# Shaping an antibody against an Fe2+/Zn2+ uptake regulation protein

An aspartate on one of the target's strands is met by both chains of this antibody Fv, amid aromatic loop residues and an acidic helix. The target is an Fe2+/Zn2+ uptake regulation protein from the Terrabacteria group. All structures and changes in binding here are computed, not measured.

Target sequence: MTTTVNQERAATRNTIQRALVLEAVRSLHNHPTSADVYEVVREKHPNISRATVYRNLGVLANKGEVLRVEVPNGADRYDFFNKPHYHAKCRVCGGIVDVDMPYEADIVSRVSDAHGFAIEGHEIIFDGVCESCQAKRDEAK

Starting design: VH: EVQLVESGGGLMRPGGSLKLSCAASGFTFKYASMSWVRQTPEKRLEWVAYITSNNGNTYYADTEKGRFTISRDNAKNTLYLQLSSLKIEDTAMYYCVRFEGHPGYIYYWGQGTSVTVSS VL: DIKMTQSPSSMYASLGERVTFTCKASQDNPNFFSWFQQRPGKSPKTLIYRAIYLADGVPSRFSGSGSGQDYSLTISSLEYEDMGVYFCLQLQNGRWTFGGGTKLELK

Structure prediction before any mutation:
Amino acid sequence: MTTTVNQERAATRNTIQRALVLEAVRSLHNHPTSADVYEVVREKHPNISRATVYRNLGVLANKGEVLRVEVPNGADRYDFFNKPHYHAKCRVCGGIVDVDMPYEADIVSRVSDAHGFAIEGHEIIFDGVCESCQAKRDEAK
Amino acid sequence: EVQLVESGGGLMRPGGSLKLSCAASGFTFKYASMSWVRQTPEKRLEWVAYITSNNGNTYYADTEKGRFTISRDNAKNTLYLQLSSLKIEDTAMYYCVRFEGHPGYIYYWGQGTSVTVSS
Amino acid sequence: DIKMTQSPSSMYASLGERVTFTCKASQDNPNFFSWFQQRPGKSPKTLIYRAIYLADGVPSRFSGSGSGQDYSLTISSLEYEDMGVYFCLQLQNGRWTFGGGTKLELK
């Protein structure tokens, strides 16, 4: 009985913490990092640990409730809008934007030989330079 | 401050042609994606054409296919819309629209130029 | 091809009232979904981008909600300056689709 009560309290706490993390992702305008999310959650809940926030981001991403954007040579980003879609990264400022193109759900069918891999997904991140950074480079010349 | 100033509208007969211009200032025009949107006398907004900055791709509403041409002159910071084979249904206020996809997905609208097509 | 059904087409409301407009898009693409306000005699202005985020300078009484195909714009407490026509827009694959508009008038 005591163990059951403790399990229910822990489950309720985890649900509350996950909801706070999800709302923090929602409140951030542009593809936040885990650190950005932590800072937002900490403003209202100063005793929450960084580890707790990051763990809950992982749970949300693994459940598909947020989209994890794995960024080469950079911090992962999170997107509240969790329908599969693609992103572009500015190599100068690190900014991330959504890309307006058809989602290629069937791209796996173009793989001629997976060498025994069971392919479970794909990601596309376009590399480039954003409008603002292009303008800044022009000024510097 | 972003400014978009449309011009070139007027009264036309069916079958006529007209070239609209949009003078842009307050941003780096050549890196901006630009659109034409019109508002009918019934106050409906209808998208007309879109031109991207990165590769110059153009997109047209199905109803304007083959009659209208969007273009830009980056040296003059000017967006154009060539209207051809005008119909009474083309009567509208034509807006120049900048779409800023980064960082905020913000749309900037001009004041519009009026096109009236009547017999 | 994207269809956009916006409702209601017109509405009368009193100052301080909570009002809600809806758009049903044929495509699940909230990342490129926006709301616009057009005051009488003026050009449209962006209110909401990416379905839920306020554009700079937009009062906090405006809020956007929704995902998938169903989107809403809410004014929590109507002000006189909120009179005008409201439009939704969705971009997909370079194509722009507007809702039919909602005219908001003061009782």

Numbering runs sequentially along each chain, so that aspartate is target D98. Each round is compared with the baseline, the best design so far.

## Round 1: light-chain N31K

Light-chain N31, in CDR-L1, rests against target H85 and D98. Does N31K enhance binding?

Prediction: No, binding is diminished.

Lysine reaches the same residues, but packing loosens between heavy-chain Y105 and target D98, and between light-chain D28 and target K83. It forms no salt bridge, so its charge may go unrewarded.

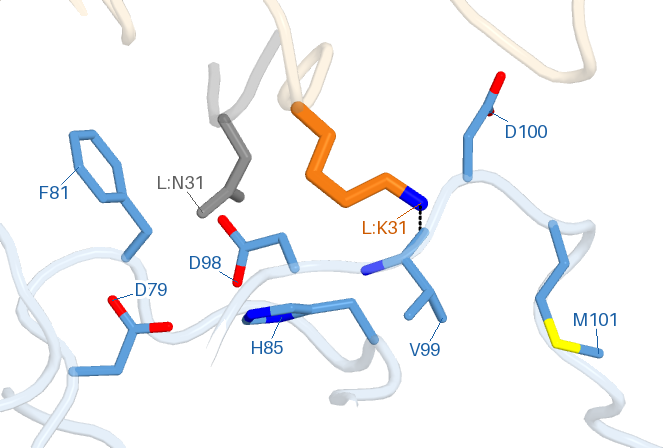
Light-chain N31K near target H85 and D98, with the old side chain gray, the new one orange and target residues blue. Dashes in these pictures mark polar contacts in a single prediction; the text counts only contacts that most of the models share.

## Round 2: light-chain F32S and Y53F

Light-chain F32 lies against target D98, V99 and D100. Light-chain Y53, in CDR-L2, touches target L28, H29 and F81 and hydrogen-bonds to the R26 and L28 backbone. Do F32S and Y53F weaken or strengthen the grip?

Prediction: They weaken it greatly.

No reliable pose emerges. Serine may leave a gap where the ring lay, but this round cannot separate the changes.

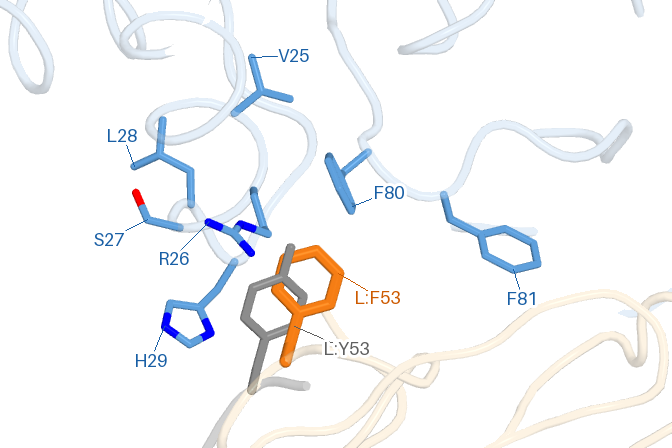
Light-chain Y53F beside target R26, L28, H29 and F81.

## Round 3: heavy-chain E100R and light-chain Y53F

Heavy-chain E100, in CDR-H3, sits near the like-charged target E131, while light-chain Y53 bonds to the target backbone. Do E100R and Y53F damage the interface?

Prediction: Yes, binding likely suffers badly.

Phenylalanine keeps the packing without the hydrogen bonds. Arginine only grazes target E131, so reversing the charge yields no salt bridge.

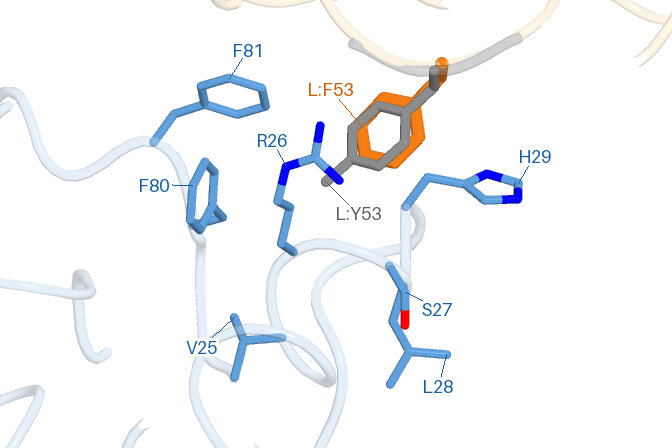
Light-chain Y53F with target R26 through H29, F80 and F81.

## Round 4: light-chain N31F

Light-chain N31 offers a small polar side chain to target H85 and D98. Does N31F cost anything in binding?

Prediction: No, it gains binding.

The ring keeps those neighbours and adds target F81 and K83, probably filling a space that suits a flat, uncharged group. Light-chain R50 loses its bond to the target H29 backbone, and Y53 slips off target F81. N31F joins the baseline.

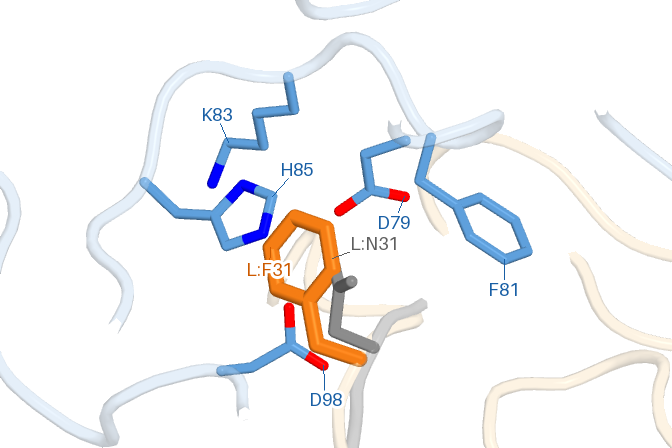
Light-chain N31F among target F81, K83, H85 and D98.

## Round 5: light-chain R50F and Y53V

Light-chain R50, in CDR-L2, forms salt bridges with target D79 and D98, hydrogen-bonds to H31 and touches F81. Light-chain Y53 contacts target R26, L28 and H29. What is the verdict on R50F with Y53V?

Prediction: Strongly detrimental.

The complex cannot be modelled with confidence. Losing the charge, the ring at light-chain 53, or both could be responsible.

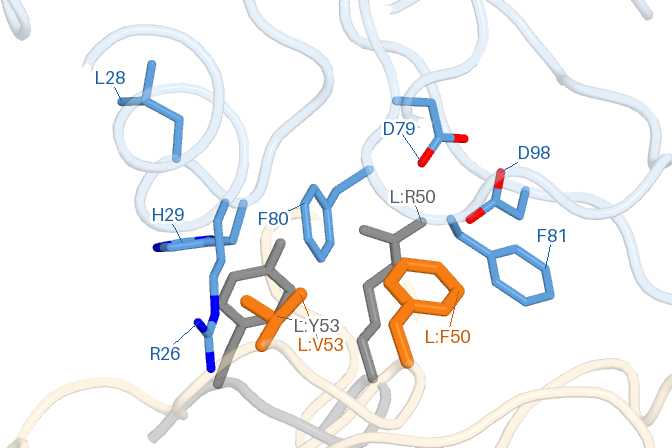
Light-chain R50F and Y53V near target L28, H29, D79, F81 and D98.

## Round 6: light-chain Y53F

Light-chain Y53 rests on target L28 and H29 and bonds to the R26 backbone. Is Y53F alone a tighter or a looser binder?

Prediction: Neither; affinity roughly matches the baseline.

The ring stays in contact, while its hydrogen bond goes, as does that from light-chain R50 to target H31. The hydroxyl seems dispensable. This casts suspicion on F32S and E100R in rounds 2 and 3, although the baseline then differed. Tyrosine stays.

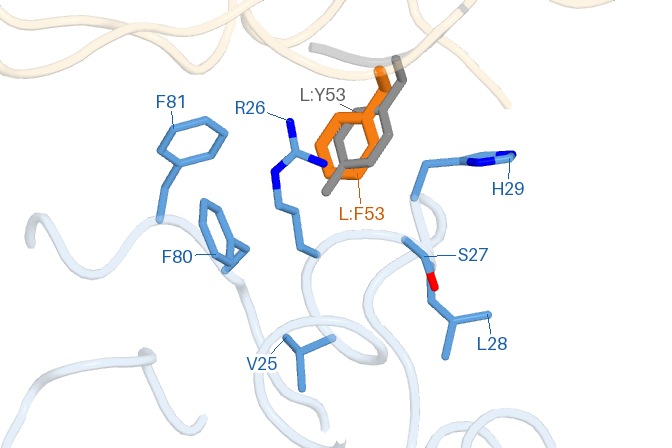
Light-chain Y53F next to target R26, L28 and H29.

## Round 7: light-chain P30D

Light-chain P30 sits against target F81. Does P30D enhance binding?

Prediction: No, binding is diminished.

Aspartate still touches F81, and the contacts lost in round 4 return, so contacts alone do not explain the decline. A carboxylate may suit an aromatic face poorly, or proline may steady the loop.

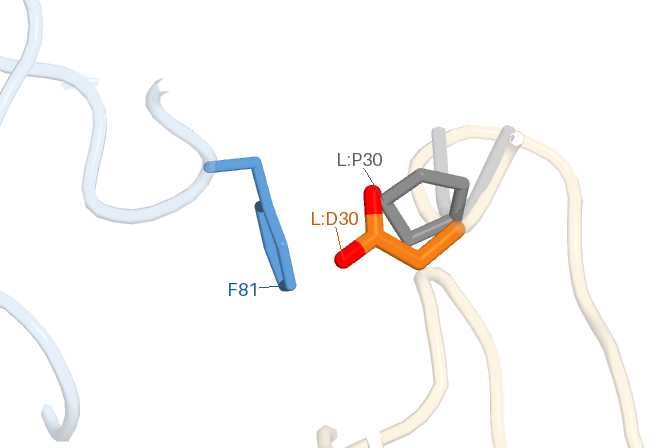
Light-chain P30D beside target F81.

## Round 8: light-chain R50Q

Light-chain R50 pairs with target D79 and D98. Does R50Q weaken or strengthen the grip?

Prediction: It weakens it sharply.

Glutamine touches target F81 and hydrogen-bonds to D98, but the salt bridges and the bond to target H31 vanish. Polarity apparently cannot replace positive charge between these aspartates.

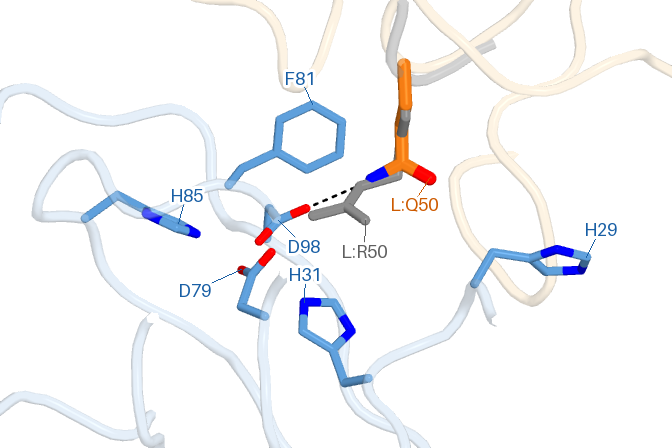
Light-chain R50Q near target H31, D79, F81 and D98.

## Round 9: heavy-chain Y31E

Heavy-chain Y31, in CDR-H1, lies along target helix residues E131, Q134, A135 and D138, hydrogen-bonding to the last. Does Y31E damage the interface?

Prediction: Yes, binding likely suffers severely.

No dependable pose results. The change plausibly removes a broad packing surface while bringing negative charge to an acidic helix.

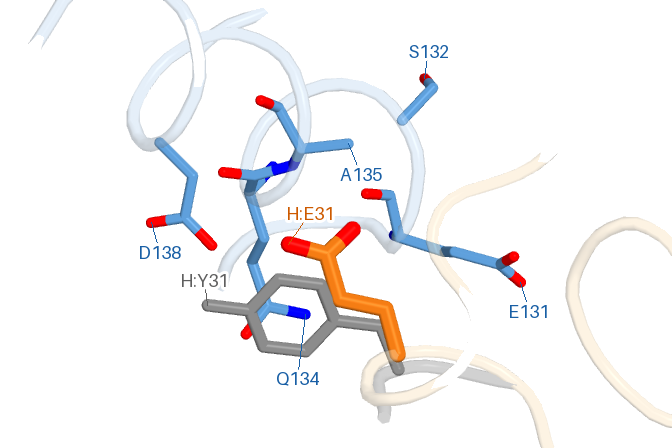
Heavy-chain Y31E, laid onto the earlier design's pose, beside target E131, Q134, A135 and D138.

## Round 10: light-chain L91F

Light-chain L91, in CDR-L3, only brushes target D100. Does L91F cost anything in binding?

Prediction: Yes, much binding is lost.

The variant has no trustworthy pose, which so marginal a contact does not explain. The larger ring might disturb the antibody's own packing.

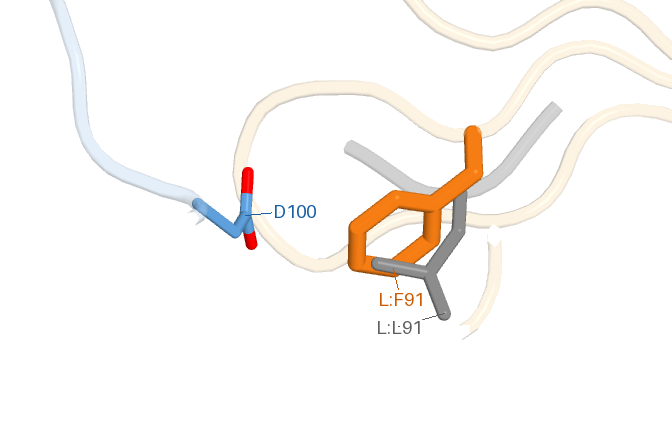
Light-chain L91F near target D100.

## Round 11: light-chain R50L

Light-chain R50 touches target F81 as well as bridging D79 and D98. What is the verdict on R50L?

Prediction: Strongly detrimental.

Leucine makes no lasting target contact. Heavy-chain Y105 also loses a hydrogen bond to target D98, and a new salt bridge from light-chain D28 to target K83 fails to compensate. As with glutamine, missing charge is the likely cause.

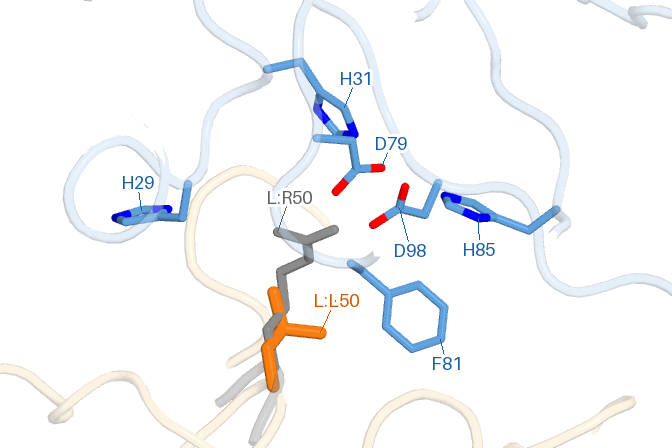
Light-chain R50L near target D79, F81 and D98.

## Round 12: heavy-chain G101E and light-chain D28G

Heavy-chain G101 grazes target V97. Light-chain D28 rests on target K83, with a backbone hydrogen bond. Do G101E and D28G make a tighter or a looser binder?

Prediction: Far looser.

The model finds no convincing pose. Glutamate may be unwelcome beside target V97 and D98, or glycine may slacken CDR-L1; neither change is isolated.

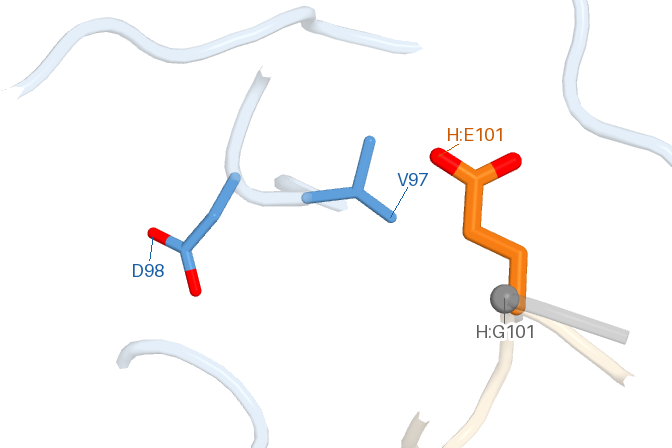
Heavy-chain G101E beside target V97 and D98.

## Round 13: heavy-chain Y31W and R98Y

Heavy-chain Y31 covers the target's acidic helix, where heavy-chain R98 forms a salt bridge with E131. Do Y31W and R98Y enhance binding?

Prediction: No, binding is greatly diminished.

The pose is again uncertain. Tryptophan's bulk, the lost positive charge, or both may be at fault.

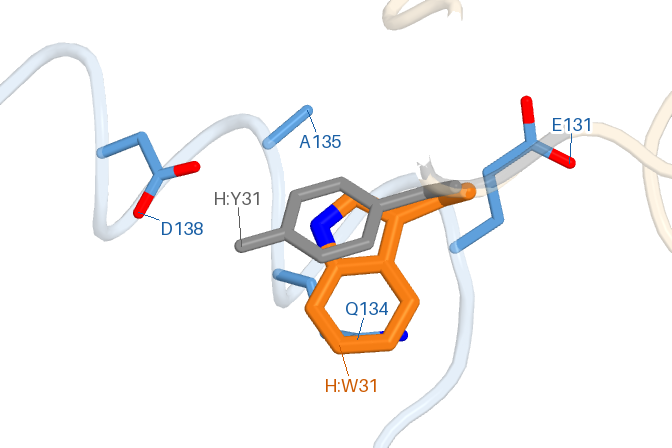
Heavy-chain Y31W, laid onto the earlier design's pose, near target E131, Q134, A135 and D138.

## Round 14: heavy-chain K30N and R98K

Heavy-chain K30 and R98 form salt bridges with target D138 and E131, respectively. Do K30N and R98K weaken or strengthen the grip?

Prediction: Neither; the grip is essentially unchanged.

Asparagine holds no stable contact, while lysine preserves the bridge to E131. The D138 bridge seems expendable, at least in this pairing. The baseline stands.

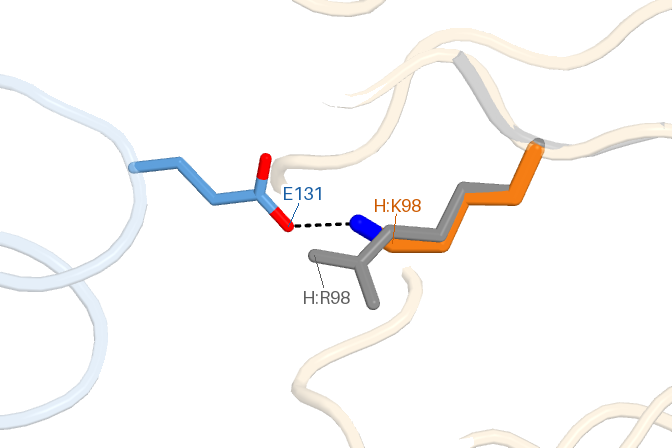
Heavy-chain R98K beside target E131.

## Round 15: heavy-chain E100Q and G101V

Heavy-chain E100 lies near target E131, and G101 scarcely reaches target V97. Do E100Q and G101V damage the interface?

Prediction: No, they likely benefit binding.

Glutamine lightly touches target E131 and S132 without the like charge, and valine settles against V97, though heavy-chain H102 leaves target G95. Relieved repulsion, added hydrophobic contact, or both could explain the gain. Both changes enter the baseline.

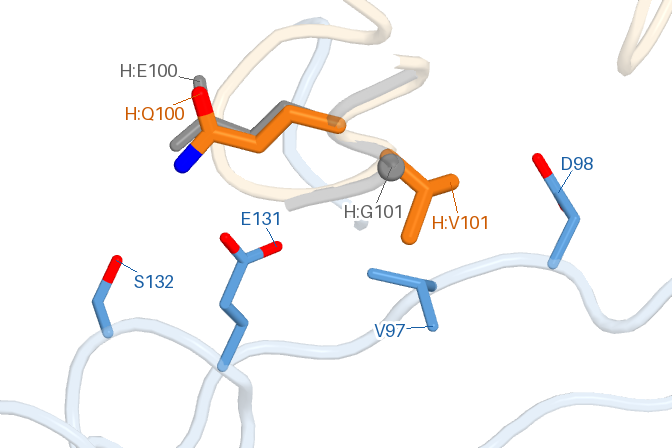
Heavy-chain E100Q and G101V near target V97, D98, E131 and S132.

## Round 16: light-chain F32A

Light-chain F32 spans target D98, V99 and D100. Does F32A cost anything in binding?

Prediction: Yes, binding is lost.

Alanine keeps no steady hold. Light-chain F31 picks up target V99 and D100, but heavy-chain H102 loses target C130 and Y105 loses its bond to the D98 backbone. The ring probably supports the surrounding interface, consistent with round 2.

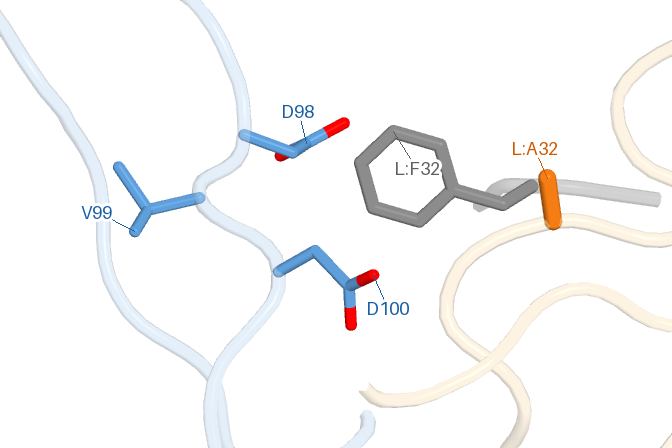
Light-chain F32A beside target D98, V99 and D100.

## Round 17: heavy-chain Y31F

Heavy-chain Y31 lies on the target helix and hydrogen-bonds to D138. What is the verdict on Y31F?

Prediction: Neutral.

Phenylalanine keeps target Q134, A135 and D138 but loses E131 and the hydrogen bond, while heavy-chain T28 gains contact with A135. The ring appears to matter more than the hydroxyl. Tyrosine stays.

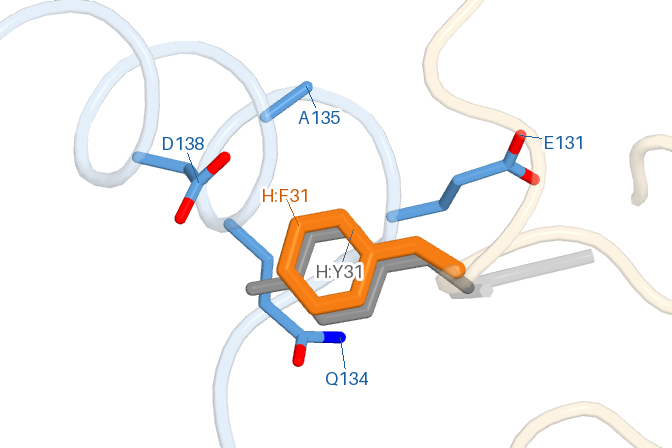
Heavy-chain Y31F along target E131, Q134, A135 and D138.

## The resulting design

The best design carries light-chain N31F and heavy-chain E100Q and G101V. It is predicted to bind better than the start, with moderate confidence in the modelled interface.

Final design: VH: EVQLVESGGGLMRPGGSLKLSCAASGFTFKYASMSWVRQTPEKRLEWVAYITSNNGNTYYADTEKGRFTISRDNAKNTLYLQLSSLKIEDTAMYYCVRFQVHPGYIYYWGQGTSVTVSS VL: DIKMTQSPSSMYASLGERVTFTCKASQDNPFFFSWFQQRPGKSPKTLIYRAIYLADGVPSRFSGSGSGQDYSLTISSLEYEDMGVYFCLQLQNGRWTFGGGTKLELK

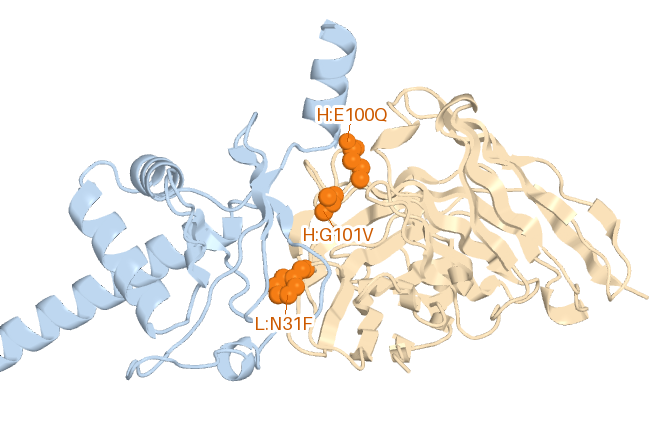
The final complex, with the target pale blue, the binder pale orange and side chains that differ from the start as orange spheres.

## What this target wants

The predictions favor arginine at light-chain 50, between target D79 and D98, and phenylalanines at light-chain 31 and 32, covering target F81, K83, H85 and D98 through D100. Tyrosine and phenylalanine serve about equally at light-chain 53 and heavy-chain 31. Near target E131 and V97, they favor a positive residue at heavy-chain 98 and, as a pair, neutral glutamine at 100 and hydrophobic valine at 101.

They argue against neutralizing light-chain R50, shrinking F32, enlarging L91, or placing charge at light-chain 30 or 31. An acid at heavy-chain 31 is also disfavored, as, less certainly, is arginine at heavy-chain 100.